Mutating an antibody against ribosomal protein S1

Our target comes from ribosomal protein S1 of Enterobacterales: MSGSGSFSSNSTSKFYACERLKFYTHIRSPNPLLAKKIKIGDILMVDLIEDSICAIFGGDIVGGITSEHYQNLFKCITGGTIYQASVCELNHGQIKVFVYSV

Our starting binder is an antibody Fv: VH: QVQLVQSGAEVKKPGASVKVSCKASGYTFTKQYIHWVRQAPGQGLEWMGYIHFKPGQTKYAQNFQDRVTMTRDTSISTAYMELSRLRSDDTAVYYCARPPEEPYDPFLMAYWGQGTTVTVSS VL: DIVMSQSPSSLSASVGDRVTITCKSSQSLYDSFLNKNLLAWYQQKPGKSPKLLIYWASKLLSGVPDRFSGSGSGTDFTLTISSLQPEDFATYYCQQYYQGRTFGQGTKLEIK

The predicted pose of the binder on its target:
């Protein structure tokens, strides 16, 4: 895996459909204390902190979202679309989520 | 400019409930968190929880988890905090607060309402 | 829960003095993704709502006088007022927002 997020280059054709933007990703730099409390099926909020897209559990920052969909997600959040992330997998502090609009 | 205007003072008996309102105004449509903080006479600040206007998600501080309910009416930009089973040690000033716009951080409290005094006495 | 301890509980100082208030947390407030310490400082004057001064431990909110500064990392944090003014009479609170929200007990600053 040499590149990062190159497969999302077709983002302009789907930008106007923020409600249809959904994808799996792993939480970047997860907070180790929260990683122990998070369970499969938990719902995280997705929001901007300064210029970073963060996953938020119960009001606490869990970590970041950095995927090939980052630019579209950023634009959609700034445009007012609200996103959540459902916890799908937990592996030794790694947290996989499904991001979707609400 | 952002303003938070709270409902007026309340006097309650032990065992009753109180519902405090907080009306938000301003140009920012993307900042939708409202926090609630209380301060007993002569004491420090105590965070009670927040509500996100959309989708209505809440988080309550552990000490209030079983007695507090936070709601909102997005059509009038108003948040509500209801505290039930009041005790005399719930006597306090109750504040609503919202995050700063620049830089945005949903967990900071930059804009504060004027406070609502709730007195619980027998 | 993360416990926040402030020191001192109160102090008196003269206009022009340098004042230092400390805040300790029971756990680190450092977030590795943001590379920030999630600590804020508030000022509260008698009868008034609190006012946010500093966030991320050291970043001054726009409009706050530059005589205020914040420093520290991990568990140990400091608020400094470099040249005390009469309008700085207030109670100061630190607040962690790393996990939950807790305020320190406050430091009452009295101006002589």
């Amino acid at each position: 895996m040499s590149g990062s997020g190159s497969f999302s280059s077709n983002s302009t054709s789907k930008f106007y459909a923020c409600e249809r933007l959904k994808f799996y990703t792993h939480i970047r730099s997860p907070n180790p204390l929260l990683a122990k409390k998070i369970k499969i099926g938990d719902i995280l909020m997705v929001d901007l902190i300064e210029d970073s897209i963060c996953a938020i559990f119960g009001g606490d920052i869990v970590g970041g979202i950095t995927s090939e969909h980052y630019q579209n997600l950023f634009k959609c959040i700034t445009g007012g679309t609200i996103y959540q992330a459902s916890v799908c997998e937990l592996n030794h502090g790694q947290i996989k989520v499904f991001v979707y609009s609400v | 400019q952002v303003q938070l205007v709270q409902s007026g003072a309340e006097v309650k008996k032990p065992g009753a409930s109180v519902k405090v309102s907080c009306k938000a105004s301003g140009y920012t449509f993307t900042k939708q968190y409202i926090h609630w903080v209380r301060q007993a006479p002569g004491q420090g600040l105590e965070w009670m929880g927040y509500i996100h206007f959309k989708p209505g998600q809440t988080k309550y501080a552990q000490n209030f988890q079983d007695r507090v309910t936070m709601t909102r009416d997005t059509s009038i930009s108003t948040a509500y905090m209801e505290l039930s089973r009041l005790r005399s040690d719930d006597t306090a000033v109750y504040y609503c607060a919202r995050p700063p716009e620049e830089p945005y951080d949903p967990f900071l409290m930059a804009y504060w309402g004027q406070g609502t005094t709730v007195t619980v006495s027998s | 829960d993360i416990v926040m301890s402030q020191s001192p509980s109160s102090l008196s100082a003269s206009v022009g003095d340098r004042v230092t208030i400390t805040c300790k947390s029971s756990q680190s407030l450092y977030d590795s993704f943001l590379n920030k310490n999630l600590l804020a400082w508030y000022q509260q004057k008698p009868g008034k709502s609190p006012k946010l001064l500093i966030y991320w431990a050291s970043k001054l909110l726009s409009g706050v006088p530059d005589r205020f500064s914040g420093s520290g990392s991990g568990t140990d944090f400091t608020l400094t007022i470099s040249s005390l003014q009469p309008e700085d009479f207030a109670t100061y609170y630190c607040q962690q927002y790393y996990q939950g929200r807790t305020f320190g007990q406050g430091t009452k600053l009295e101006i002589k």

The site lies mostly on strands and loops. It offers hydrophobic side chains, including Met45, Ile49, Ile56 and Ile82, a turn at Gly58 and Gly59, and the acidic Asp47, Glu50 and Asp60. Target residues have no prefix, while H: and L: mark the binder's heavy and light chains, each numbered sequentially. Every structure here is a computed model, and every outcome is a prediction rather than a measurement. Each design is built on the running best, initially the starting Fv.

Applied to this binder, H:K31R + L:Y98L is predicted to be neutral for binding. H:Lys31 has no stable partner, whereas the arginine forms a salt bridge with Asp47. Meanwhile, L:Tyr98 gives up its hydrogen bond to Asn31 and its packing against Asn31 and Leu33, and the leucine only grazes Asp60. Gain and loss may cancel, and we keep neither mutation.

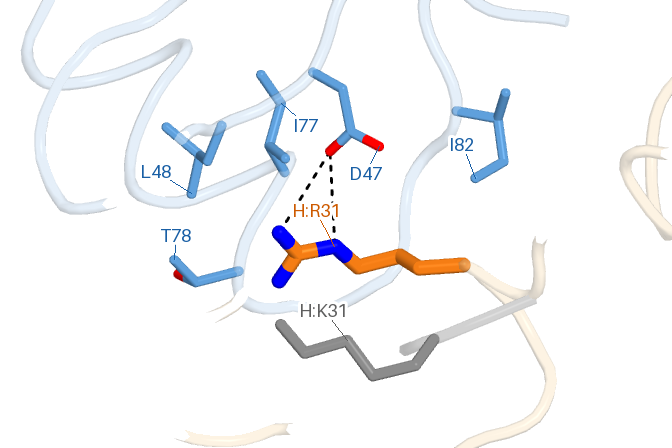
H:K31R is shown with the old side chain gray, the new one orange, and target residues including Asp47 and Ile82 blue. The close-ups each come from a single predicted structure, whose polar contacts are dashed; the text goes by what most predictions agree on, which may be fewer bonds.

L:F33L may leave the binder about as potent as the running best, by prediction. In the first light-chain loop, the phenylalanine spreads across Arg28, Ser29, Ser52, Cys54, Gly63 and Gly64. Leucine retains Cys54 and the glycines, and H:Lys54 gains a hydrogen bond to the Val102 backbone, which perhaps compensates. The phenylalanine stays.

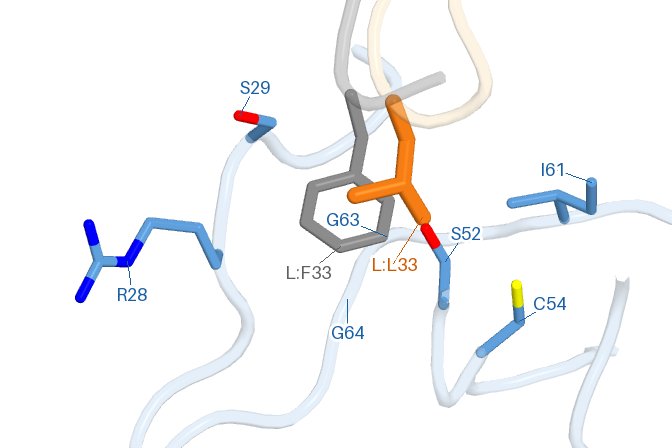
L:F33L is shown with Arg28, Ser29, Cys54 and Gly63.

The short version for H:T30P: likely no change in predicted binding. The threonine makes no lasting contact, the proline just brushes Gly80, and L:Phe33 picks up Thr66. This position seems peripheral, and we continue with the starting Fv.

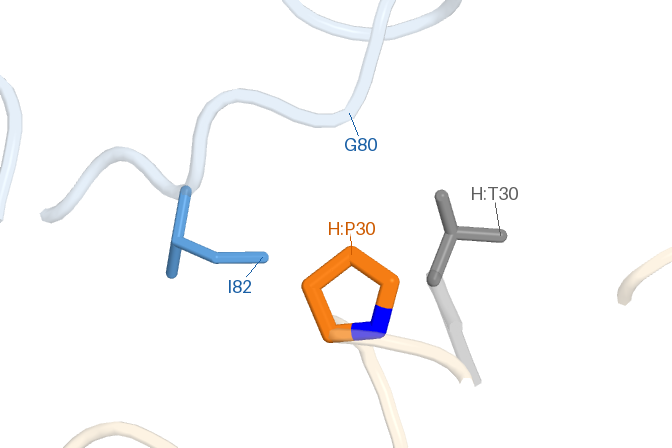
H:T30P is shown near Gly80 and Ile82, with the old binder overlaid on the new pose.

A quick pass on H:Y104R: it seems to help binding in the model. In the third heavy-chain loop, tyrosine lies against Asp47 and hydrogen-bonds to it. Arginine makes a salt bridge there, rests on Leu48, and adds a backbone-to-backbone hydrogen bond with Glu50. Nearby, H:Asp105 meets Ile49 and L:Lys36 forms a salt bridge with Glu50. A long, positive side chain plausibly suits this acidic stretch, and this design becomes the running best.

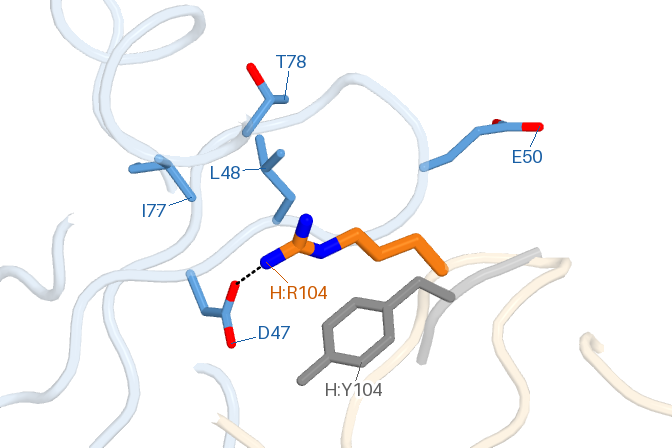
H:Y104R is shown with Asp47, Leu48 and Glu50.

With H:P55F + H:P106M present, the binder's hold on the target is expected to stay about the same. H:Phe55 trades the proline's contact with Met45 for Ile82, and H:His52 also loses Met45. H:Met106 settles on Ile56, where proline only skimmed that residue and Asp47 through Ile49. This looks like an even exchange of hydrophobic contacts, and we set it aside.

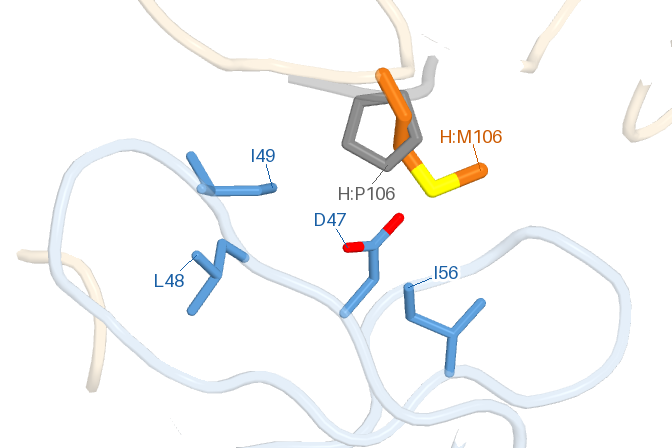
H:P106M is shown with Asp47, Leu48, Ile49 and Ile56.

Applied to the running best, L:Y98T is predicted to be neutral. The ring's packing against Asn31 and Leu33 disappears, threonine scarcely reaches Asp60, and H:His52 gains Ile82. We keep the tyrosine, although its contacts appear dispensable.

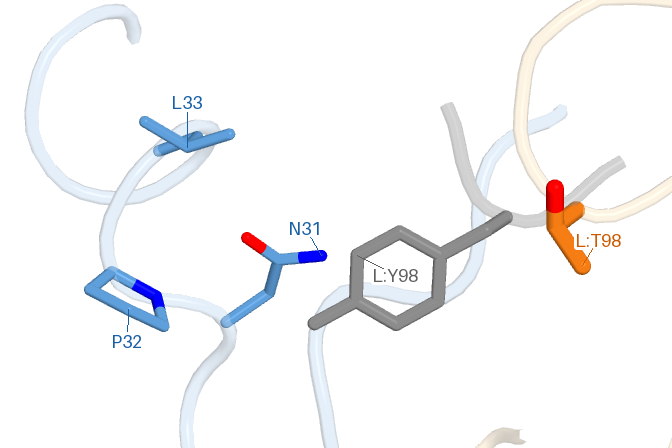
L:Y98T is shown with Asn31, Pro32 and Leu33.

L:K36R + L:G100R may render the binder far less potent than the running best, according to the prediction. Arginine preserves the charge of L:Lys36 but loses the salt bridge to Glu50, and L:Trp56 comes away from Ile49. L:Arg100 retains the glycine's backbone hydrogen bond to Asp60. The lost bridge could be responsible, as could new bulk where glycine stood, but we cannot separate them. Both mutations are dropped.

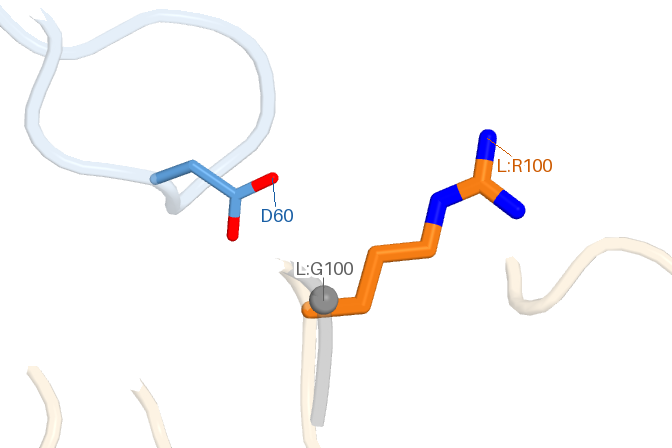
L:G100R is shown beside Asp60.

The short version for L:S32N + L:G100P: likely worse binding in the model. The serine's faint contact with Ser29 vanishes. L:Pro100 loses the backbone hydrogen bond to Asp60 and only grazes it, although L:Gln99 now leans on that aspartate. Proline has no amide hydrogen to donate, which is a plausible cause, but neither mutation is tested alone. We keep neither.

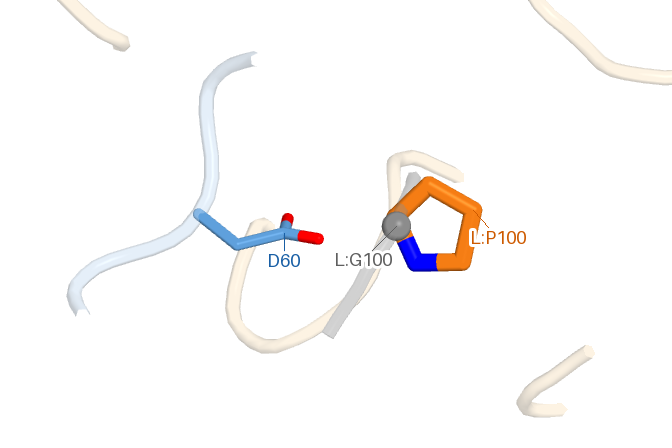
L:G100P is shown beside Asp60.

A quick look at H:Y50A: it seems neutral for predicted binding. This tyrosine in the second heavy-chain loop covers Gly58 and Gly59 and hydrogen-bonds to the Gly59 backbone. Alanine does none of that, and the contacts do not explain why the loss is tolerated. The running best stands.

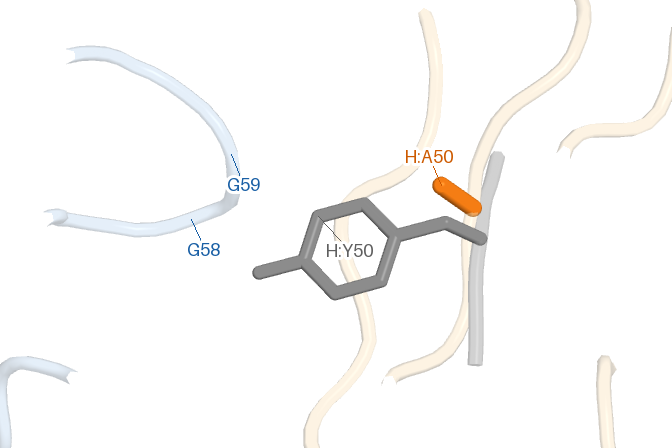
H:Y50A is shown with Gly58 and Gly59.

Provided H:R104E is present, the binder's hold is expected to loosen greatly. Arginine engages Asp47, Leu48 and Glu50, while the glutamate design cannot be placed reliably on the target. We can only infer that a negative charge is repelled by Asp47 and Glu50. That fits the order at this position, with arginine ahead of tyrosine and glutamate far behind arginine, which we retain.

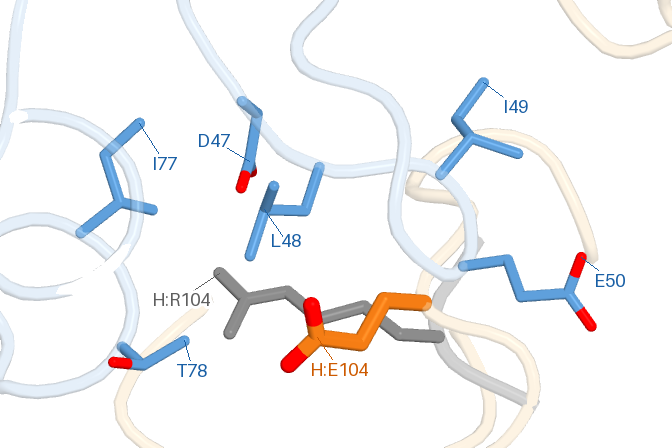
H:R104E is overlaid on the earlier design's pose, near Asp47, Leu48 and Glu50.

Applied to this binder, H:F107E is predicted to be severely detrimental to binding. The phenylalanine, also in the third heavy-chain loop, lies against Ile56, Gly59 and Ile61. With glutamate, no trustworthy arrangement of the complex emerges. Burying a charge on that nonpolar patch, next to Asp60, is probably costly, and the ring stays.

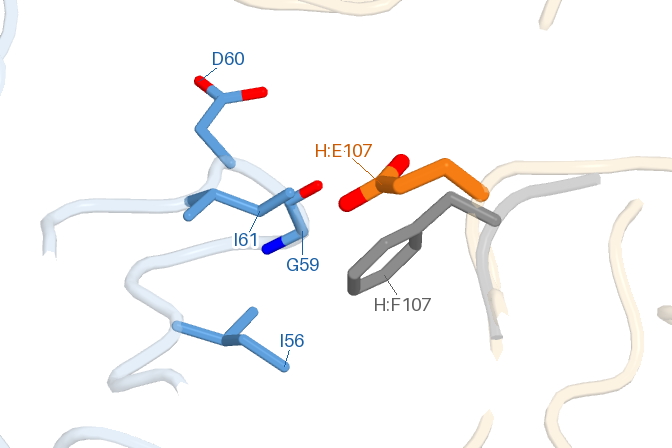
H:F107E is overlaid on the earlier design's pose, with Ile56, Gly59, Asp60 and Ile61.

H:Y33I may leave the binder about equally potent in the model. The tyrosine only skims Met45, Asp47 and Ile56, and isoleucine finds no regular partner. There is apparently little to lose, and we do not carry the mutation forward.

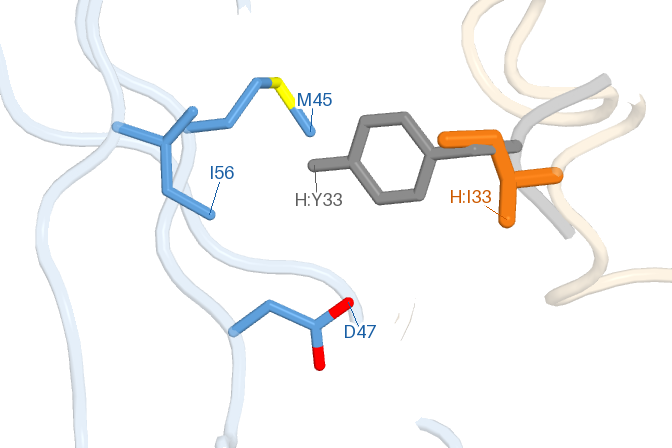
H:Y33I is shown with Met45, Asp47 and Ile56.

The short version for L:Q99L: better binding is predicted. In the third light-chain loop, glutamine rests against the target's Leu33. Leucine instead contacts the target's Leu34 and Asp60. A nonpolar side chain probably fits better against that helix leucine, and it has no amide to strip of water. This mutation joins H:Y104R in the running best.

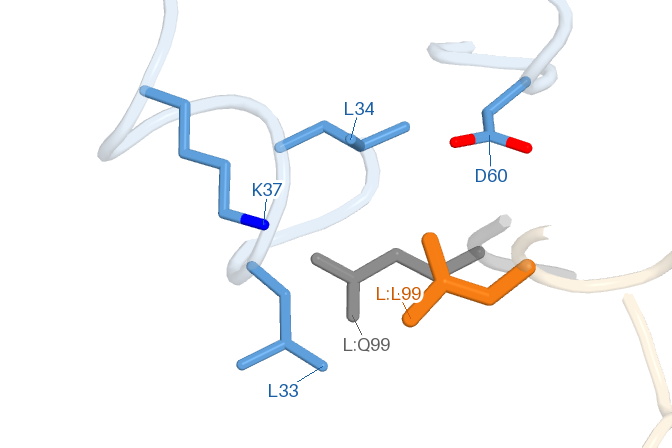
L:Q99L is shown with the target's Leu33, Leu34, Lys37 and Asp60.

A quick pass on H:D105S: modeled binding seems unchanged. Serine keeps only a trace of the aspartate's contact with Ile49, while H:Pro106 and H:Phe107 move onto that residue and H:Gln57 hydrogen-bonds to the Ile43 backbone. In exchange, H:Phe107 leaves Ile56 and Gly59, and L:Phe33 leaves Gly63. The rearrangement appears to break even, so aspartate remains.

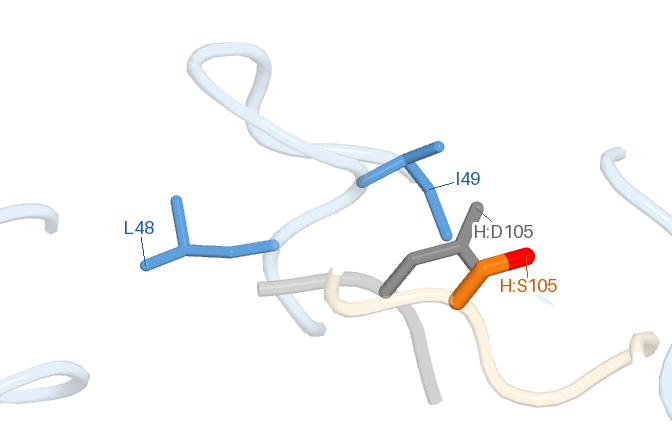
H:D105S is shown with Leu48 and Ile49.

With L:R101H in place, the binder's hold is predicted to loosen. Both residues hydrogen-bond to the Gly59 backbone, but only arginine forms a salt bridge with Asp60. L:Phe33 also loses Gly63, and new contacts from H:His52 to Ile82 and H:Gln57 to Ile43 do not make up the difference. Histidine is shorter and mostly uncharged, so the missing bridge is the likely cause. We keep arginine.

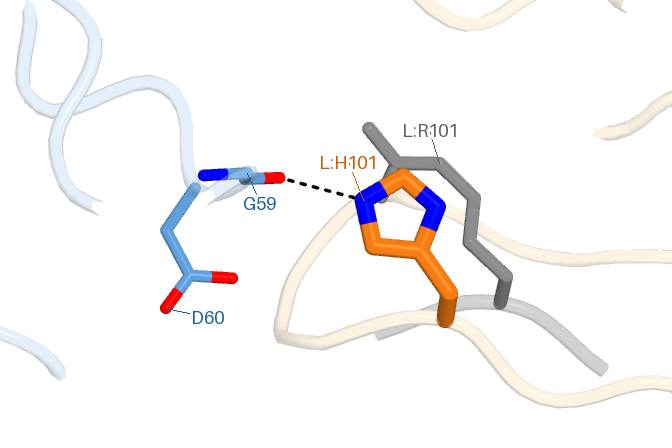
L:R101H is shown with Gly59 and Asp60.

Applied to the running best, H:P55V + L:Q27D is predicted to be neutral. Like phenylalanine earlier, H:Val55 exchanges Met45 for Ile82. L:Asp27 sits against the target's Leu33, which glutamine hardly reached. These modest shifts bring no apparent net gain, and the pair is set aside.

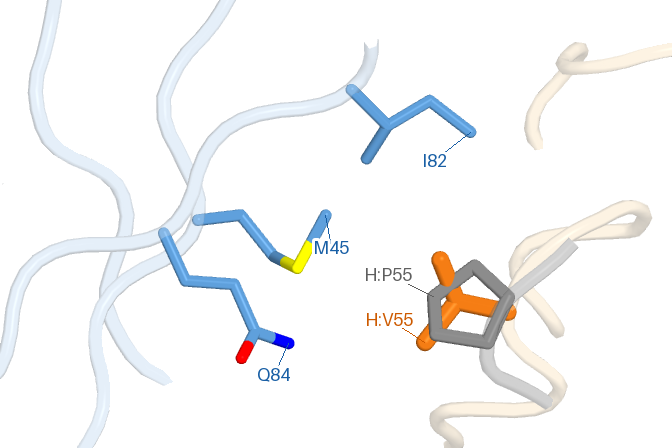
H:P55V is shown with Met45, Ile82 and Gln84.

H:K31R + H:P55V may render the binder more potent than the running best, by prediction. H:Lys31 by now touches Gly80, and arginine extends that contact to Ile82, without the Asp47 salt bridge we saw before. H:Val55 again moves from Met45 to Ile82, and H:Pro106 closes on Asp47. Surrounding Ile82 from both loops may be what helps. Each mutation has appeared in a neutral pair, but never alone, so neither gets individual credit. We keep both.

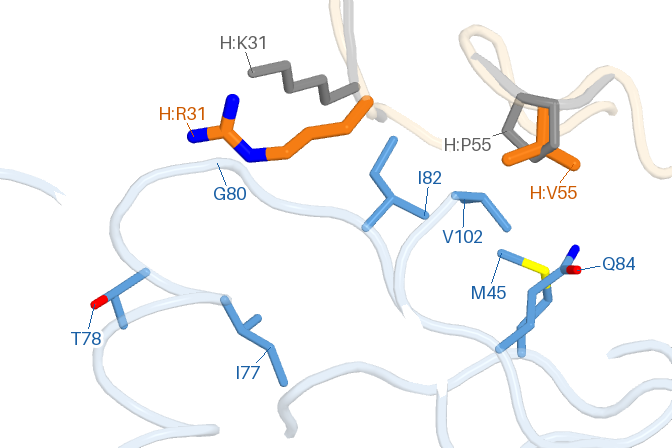
H:K31R + H:P55V is shown with Met45, Gly80, Ile82 and Gln84.

The best design overall carries H:K31R + H:P55V + H:Y104R + L:Q99L: VH: QVQLVQSGAEVKKPGASVKVSCKASGYTFTRQYIHWVRQAPGQGLEWMGYIHFKVGQTKYAQNFQDRVTMTRDTSISTAYMELSRLRSDDTAVYYCARPPEEPRDPFLMAYWGQGTTVTVSS VL: DIVMSQSPSSLSASVGDRVTITCKSSQSLYDSFLNKNLLAWYQQKPGKSPKLLIYWASKLLSGVPDRFSGSGSGTDFTLTISSLQPEDFATYYCQQYYLGRTFGQGTKLEIK

It is predicted to bind far better than the starting Fv, and its interface is modeled with confidence.

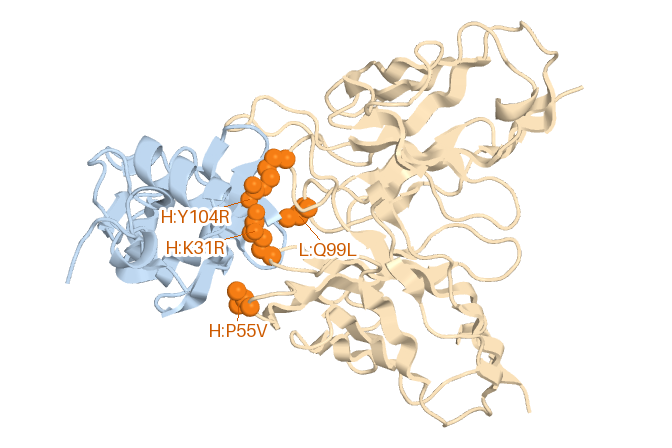
The whole final complex shows the target in pale blue, the binder in pale orange, and side chains that differ from the start as orange spheres.

So what does this target want? The predictions favor positive charges placed precisely against its acids: H:Arg104 at Asp47, L:Arg101 at Asp60 and, less certainly, L:Lys36 at Glu50. They favor nonpolar side chains on its hydrophobic patches, with H:Phe107 by Ile56 and L:Leu99 by the target's Leu34, along with H:Arg31 and H:Val55 together around Ile82. The rings at H:Tyr33, H:Tyr50, L:Phe33 and L:Tyr98 appear more negotiable.

Above all, the predictions argue against glutamate in place of H:Arg104 or H:Phe107. They also discourage giving up the salt bridge to Asp60, and they favor leaving L:Gly100 and L:Lys36 alone, although that evidence comes only from paired mutations.